Substitutions in a minibinder against a Vibrionales DUF2799 domain-containing protein

The surface that the binder covered on the DUF2799 domain-containing protein from Vibrionales was mostly helical, with some adjoining loops. It combined nonpolar side chains, including phenylalanine, proline, valine and methionine, with several acidic residues and an arginine. All structures and binding effects described here were computed, and none has been tested by experiment.

Target sequence: MKKISYLTVFLLLGCSSVPQTAEEYWFGQGERFGSRGHNIETDALAKMKEKVPFNEAAYLDGYNKGISEYCDPFQAFEKGIRGVRYTGQCDEQKEVVMIKAEWQRGWDAFIGYDFGYK

Starting binder sequence: SELERAYAELLEALRGERDLDFIREMHVAMISLVRRGTPEDVAALRRVLERYGPRMSPERAAELRRYAERLIEAVRRARAAQ

The 82-residue binder met this surface with its first two helices and the loop between them. From helix 1, E4, Y7 and L11 lay against target V97, M98 and A101, while R15 in the loop paired with target D108. Helix 2 covered target P73, F74, F77 and M98 and made polar contacts with target E78, E95 and E102. Each step was made on the incumbent, the best design up to that point, and compared with it.

Step 1 was E4→D in helix 1, and predicted affinity rose. Both side chains rested against target V97. Aspartate kept the negative charge on a side chain one methylene shorter, but the unchanged contact did not explain the gain. D4 was carried forward.

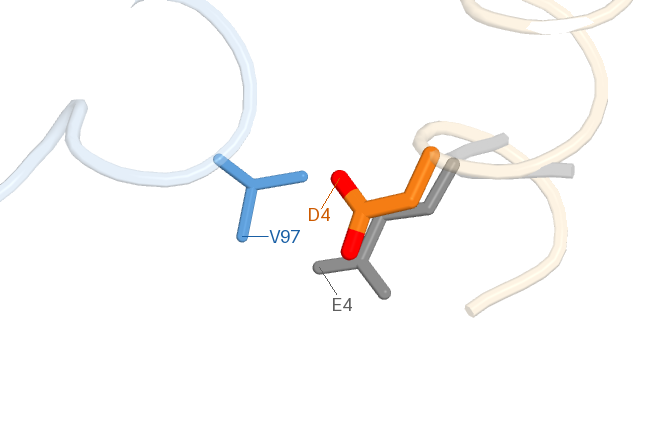
E4→D beside target V97, with the old side chain in gray, the new one in orange and the target residue in blue. The close-ups each come from a single predicted structure, whose polar contacts are dashed; the text counts only contacts that most of the models share.

In step 2, I23→Q in helix 2 made the modelled interaction much weaker. Isoleucine had packed against target F77 and F115, whereas the glutamine variant could not be placed reliably on the target. Trading a branched hydrocarbon for a polar amide may have cost nonpolar packing against those rings. The incumbent stayed.

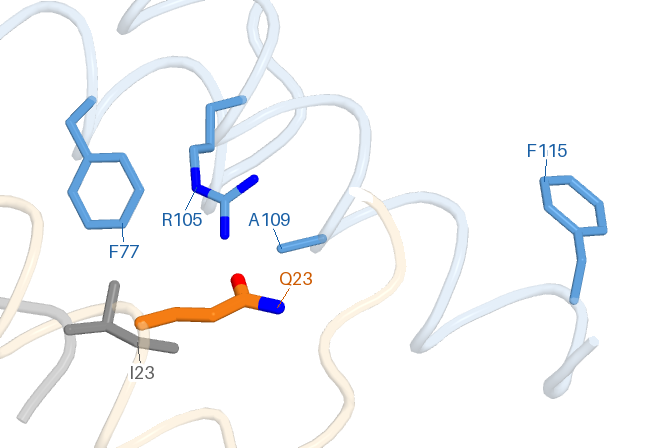
I23→Q with target F77, R105, A109 and F115.

Step 3, E17→M in the binder's loop, had a negative predicted effect and was dropped. Glutamate had only grazed target R105 and F115, and methionine did the same while also brushing D114. Removing a negative charge near R105 might have mattered, but such faint contacts offered no firm explanation.

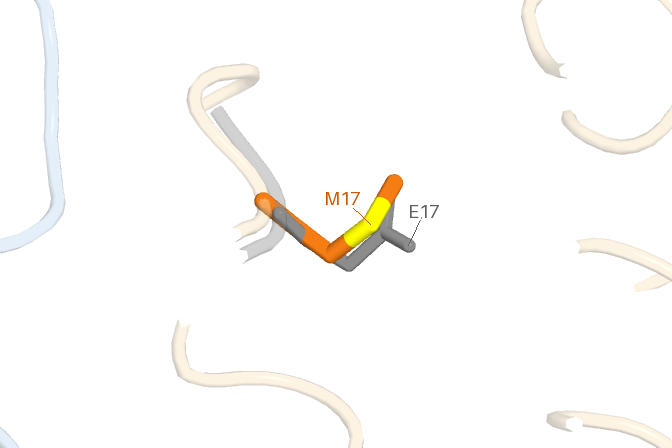
E17→M, with no target residue near enough to be drawn.

With I23→W in step 4, predicted affinity fell sharply, and I23 was retained. The variant had no dependable binding pose. Tryptophan is largely nonpolar but far bulkier than isoleucine, so its ring may not have fitted the space beside target F77 and F115.

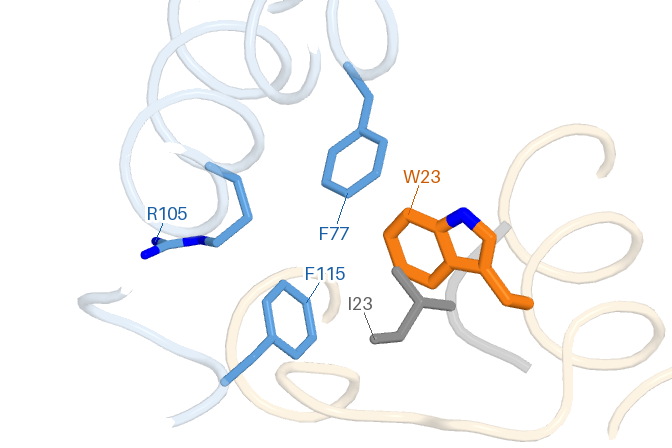
I23→W with target F77, R105 and F115.

Step 5 combined L11→G/R15→N/L20→I and gave a much poorer predicted binder, which was discarded. In the incumbent, L11 had touched target A101, R15 had formed a salt bridge with target D108 despite the nearby positive charge of R105, and L20 in helix 2 had lain against target F115 and Y117. The variant yielded no reliable complex. Glycine tends to destabilize helices and asparagine cannot form a salt bridge, but the loss could not be assigned to any one substitution.

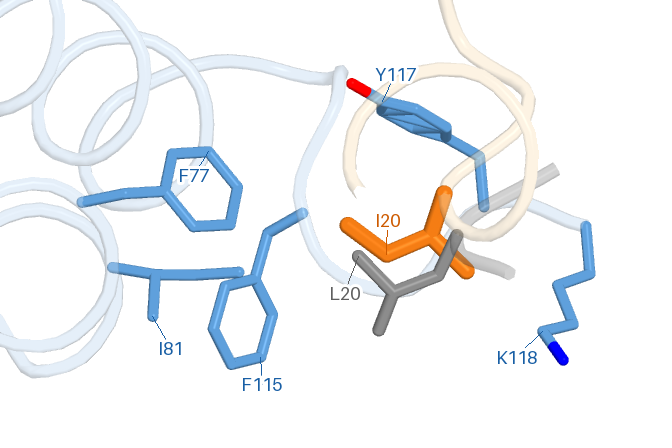
L20→I with target F77, I81, F115, Y117 and K118.

The modelled interaction became stronger in step 6, with H27→S in helix 2. Histidine had packed against target F77 and E102 and hydrogen-bonded to E102. Serine kept that bond and sat against F77 and R105. Elsewhere, binder I23, R24 and R35 gained contact with target R105, F77 and M98, respectively, while binder L20 and I23 lost their packing on F115. The smaller side chain may have let the helix settle differently while still offering the acid a hydrogen-bond donor. This variant became the incumbent.

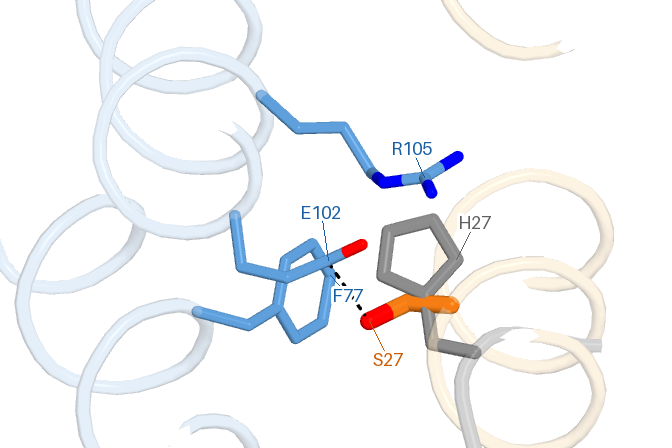
H27→S with target F77, E102 and R105.

Step 7 repeated I23→Q, now alongside S27, and the predicted effect was strongly negative. Glutamine preserved the packing on target F77 and R105 and added a hydrogen bond to R105. Binder S27 also gained a bond to R105, and L11 reached target E102. However, S27 no longer packed against F77 or R105, and binder R35 lost a salt bridge with target D72. The new bonds apparently did not offset those losses, and I23 stayed.

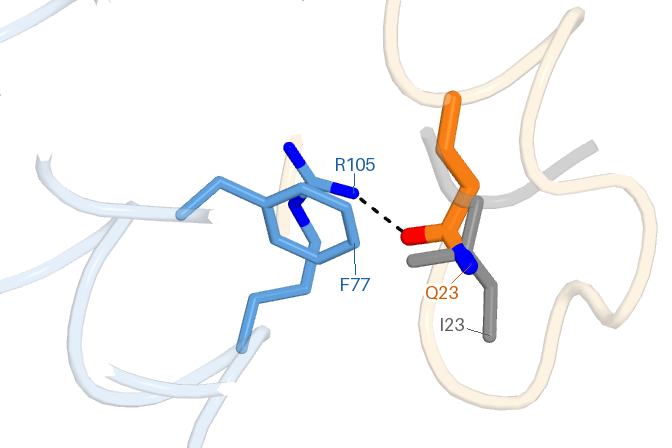
I23→Q with target F77 and R105.

Step 8 introduced R18→P/S27→H/M30→R, and predicted affinity fell steeply. Binder R18, in the loop, had made no lasting contact, and M30 in helix 2 had only skimmed target R105. No trustworthy pose emerged for the variant. Histidine reversed the favorable change of step 6, and an arginine near R105 could have added repulsion, but these effects were not separated. None of the three was kept.

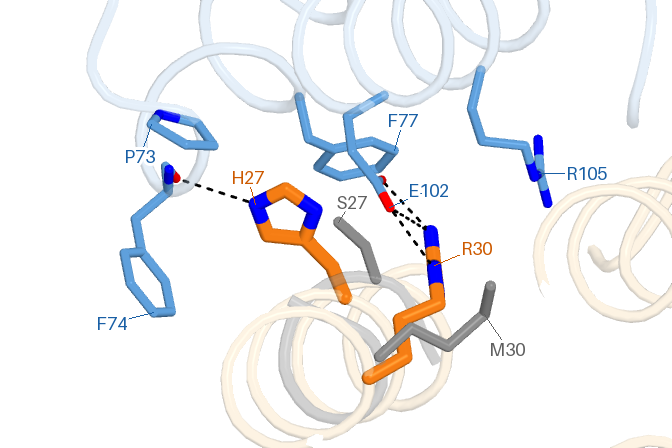
S27→H/M30→R with target P73, F74, F77, E102 and R105.

In step 9, D4→E/L20→R/S32→M greatly weakened the modelled interaction, leaving the incumbent in place. Binder residue 4 still met target V97, and residue 32 remained at the fringe of target F74. L20 had lightly touched target I81 and A109, whereas arginine found no steady partner. Binder R35 gained contact with F74, but I23 and R24 both came away from target F77, and R24 lost its salt bridge with E78. This loosening of helix 2 was a plausible cause, though the substitution responsible remained unknown.

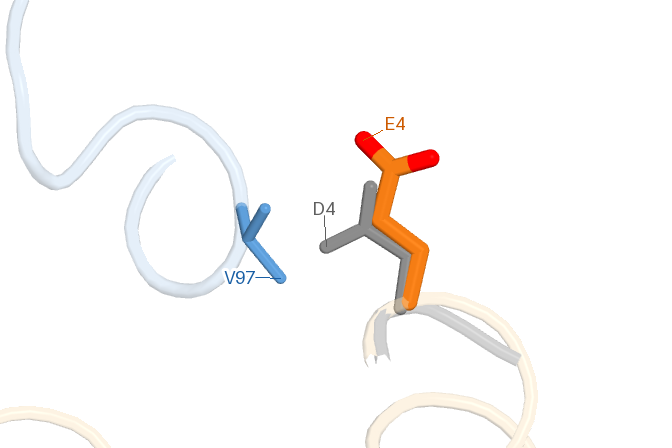
D4→E beside target V97, with the old binder laid onto the new pose.

Step 10, R35→L in helix 2, produced a far poorer predicted binder and was set aside. Arginine had formed salt bridges with target D72 and E95 while lying against P73 and M98. With leucine, the binder's placement became uncertain. Leucine could offer nonpolar contact but no charge, which suggested that pairing with the target's acidic loop residues mattered.

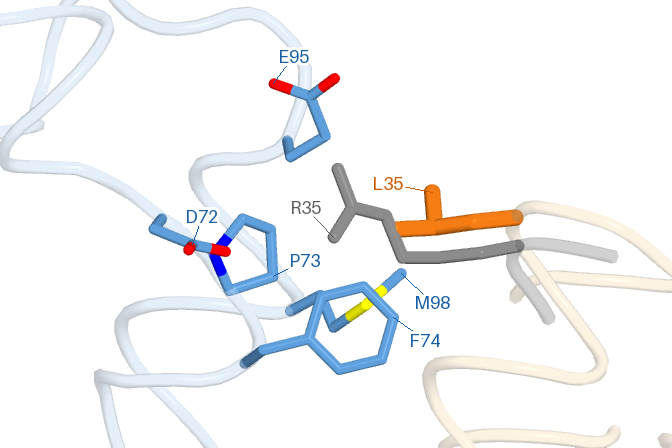
R35→L with target D72, P73, F74, E95 and M98.

I23→V, in step 11, had a large negative predicted effect and was not retained. Isoleucine had rested on target F77 and R105, and the valine variant lacked a convincing pose. Valine is similarly branched and nonpolar but one carbon smaller, so the position appeared sensitive to reach as well as chemistry.

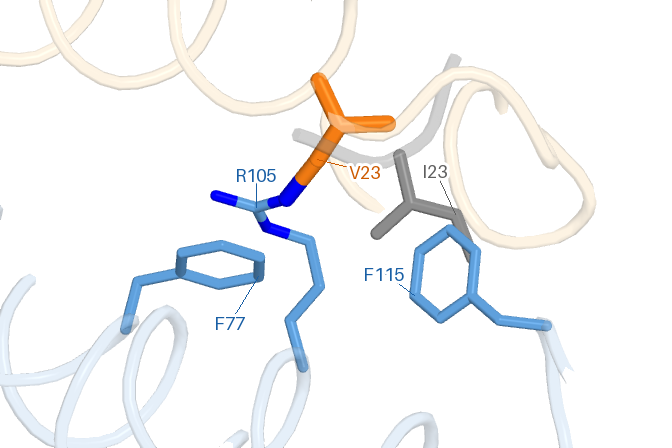
I23→V with target F77, R105 and F115.

Step 12 placed Y7→Q in helix 1, and predicted affinity fell markedly. Tyrosine had covered target M98 and A101 and hydrogen-bonded to E102. The variant could not be positioned with confidence. Glutamine can also donate a hydrogen bond, but probably could not replace the broad packing surface and rigid reach of the ring. Y7 remained.

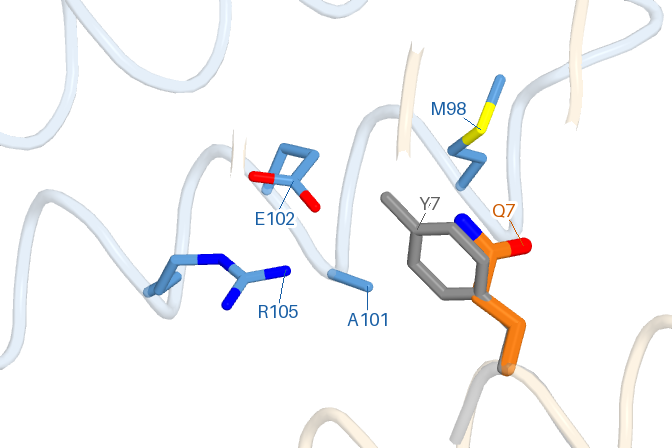
Y7→Q with target M98, A101, E102 and R105, the variant laid onto the earlier design's pose.

In step 13, L11→A in helix 1 gave a better predicted binder, which became the incumbent. Leucine had packed against target A101 and R105, and alanine scarcely reached them. Binder R15 gained contact with target Q104, and a backbone hydrogen bond replaced the packing between binder I23 and R105. Packing between S27 and target R105, and between R35 and target M98, was also lost. Alanine favors helices, and its small size may have allowed a better arrangement around R105, although the mixed changes left the cause open.

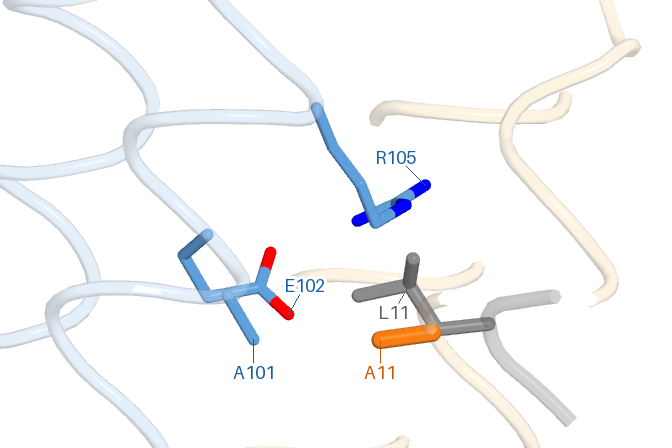
L11→A with target A101, E102 and R105.

Step 14 made R15→N alone in the loop, and the modelled interaction weakened. Arginine had lain along target Q104 and paired with D108, while asparagine made only glancing contact with D108. The shorter, neutral side chain probably lacked both the reach and the charge for this site, and R15 was kept.

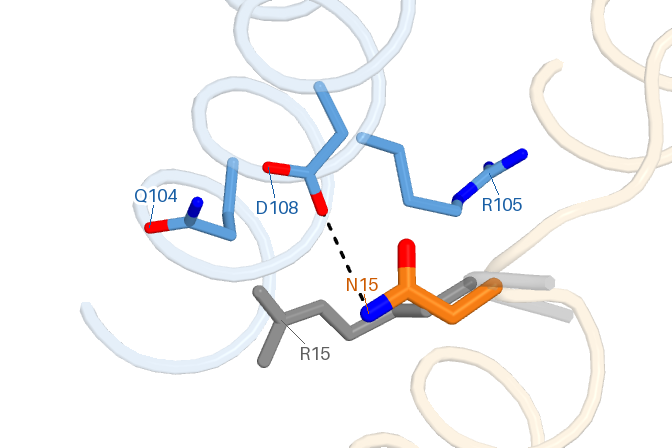
R15→N with target Q104, R105 and D108.

I31→L in helix 2, step 15, left predicted affinity about the same. Both isomers packed against target P73, F74, M98 and E102. Binder L20 gained contact with target I81, while S27 lost its contact with F77 and R35 its salt bridge with D72. This largely nonpolar site seemed to accept either branching pattern, and the incumbent kept I31.

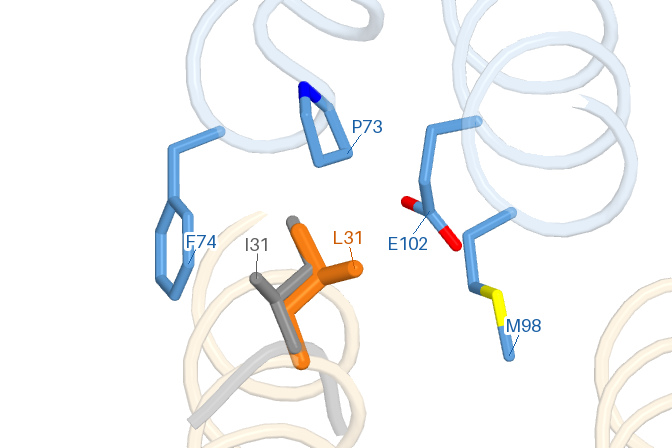
I31→L with target P73, F74, M98 and E102.

For step 16, D4→H/A11→S/R15→N, the predicted effect was strongly negative, and the set was dropped. Histidine still met target V97, and serine, like alanine, hardly reached A101 and R105. Asparagine again gave up the packing on target Q104 and the salt bridge with D108, and binder I31 lost contact with target M98. The fall exceeded that of R15→N alone, suggesting that one or both of the other substitutions added to it.

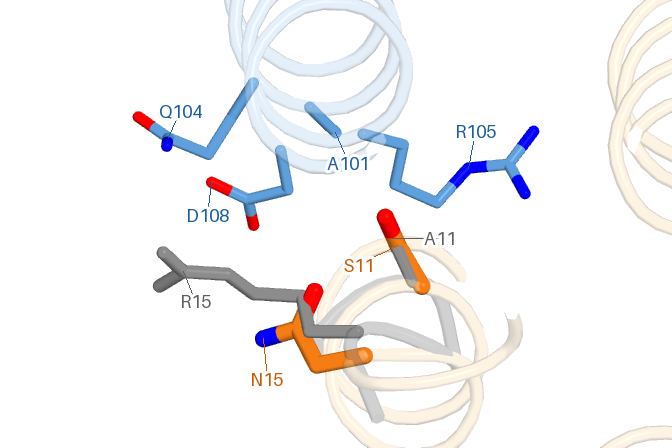
A11→S/R15→N with target A101, Q104, R105 and D108.

Step 17, A8→K in helix 1, had an essentially neutral predicted effect. Alanine had just brushed target V97, and lysine made no persistent contact, perhaps because its charged end favored solvent. Binder R15 gained packing on target F115 without evident benefit, and the incumbent was unchanged.

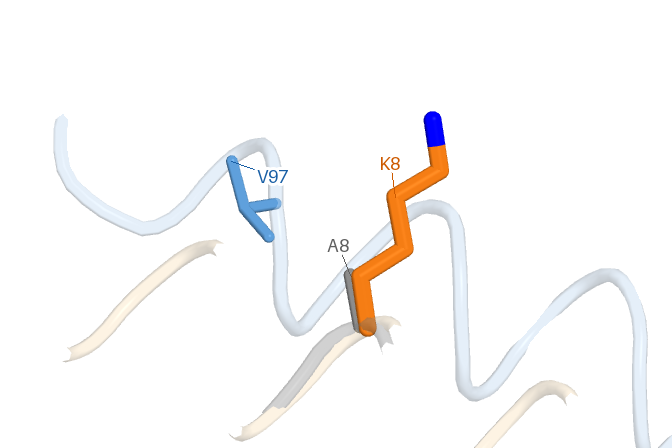
A8→K beside target V97.

Step 18 combined A8→L/R18→P/I23→Q, and predicted affinity rose. Leucine packed against target V97, which alanine had hardly reached, and proline brought loop position 18 into light contact with target D114. Glutamine retained the packing on target F77 and the backbone hydrogen bond to R105, and added a side-chain bond to R105. Binder S27 lost contact with F77, I31 with E102, and R35 its salt bridge with D72. Since I23→Q alone had twice been strongly unfavorable, its acceptance here probably depended on context, such as the added packing of L8, a loop stiffened by P18 or the A11 already present. No variant isolated these contributions, and all three substitutions were carried forward.

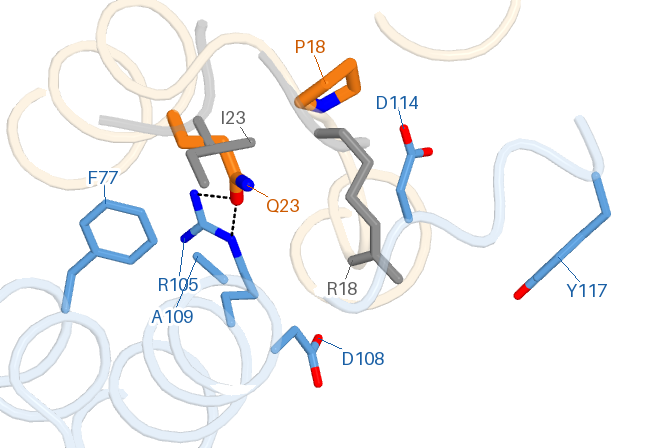
R18→P/I23→Q with target F77, R105, D108, A109, D114 and Y117.

The design from step 18 was the best overall. It carried E4→D/A8→L/L11→A/R18→P/I23→Q/H27→S, had a confidently modelled interface, and was a far better predicted binder than the start.

Final binder sequence: SELDRAYLELAEALRGEPDLDFQREMSVAMISLVRRGTPEDVAALRRVLERYGPRMSPERAAELRRYAERLIEAVRRARAAQ

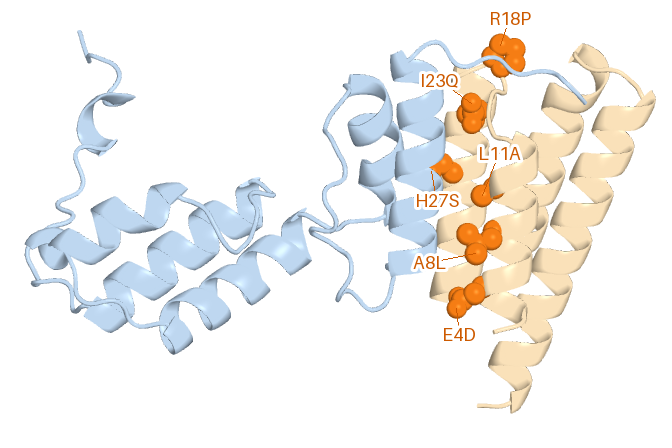
The whole final complex, with the target in pale blue, the binder in pale orange and the side chains that differ from the start as orange spheres.

Taken together, the predictions favored a binder that covered the target's nonpolar residues and gave the neighboring acids suitable partners. Binder Y7 supplied a ring over target M98 and A101 and a hydrogen bond to E102. Isoleucine or leucine served at binder position 31, against target P73, F74 and M98. Long, positive side chains were favored at binder positions 15 and 35, opposite target D108 and E95. Binder L14, R24 and V34 also sat in the interface, against target R105, F77 with E78, and M98, respectively, but were never varied. Smaller side chains were preferred at binder positions 4, 11 and 27: aspartate beside target V97, alanine near A101, and a serine that kept the bond to E102.

Binder position 23, against target F77 and R105, called for the most care. Isoleucine was strongly preferred to valine, tryptophan or glutamine as single substitutions, and glutamine featured in a gain only together with L8 and P18 in a design carrying A11. The predictions argued against changing that position in isolation, trading the ring of Y7 for an amide, removing the charge of R15 or R35, or replacing the loop's E17 with methionine.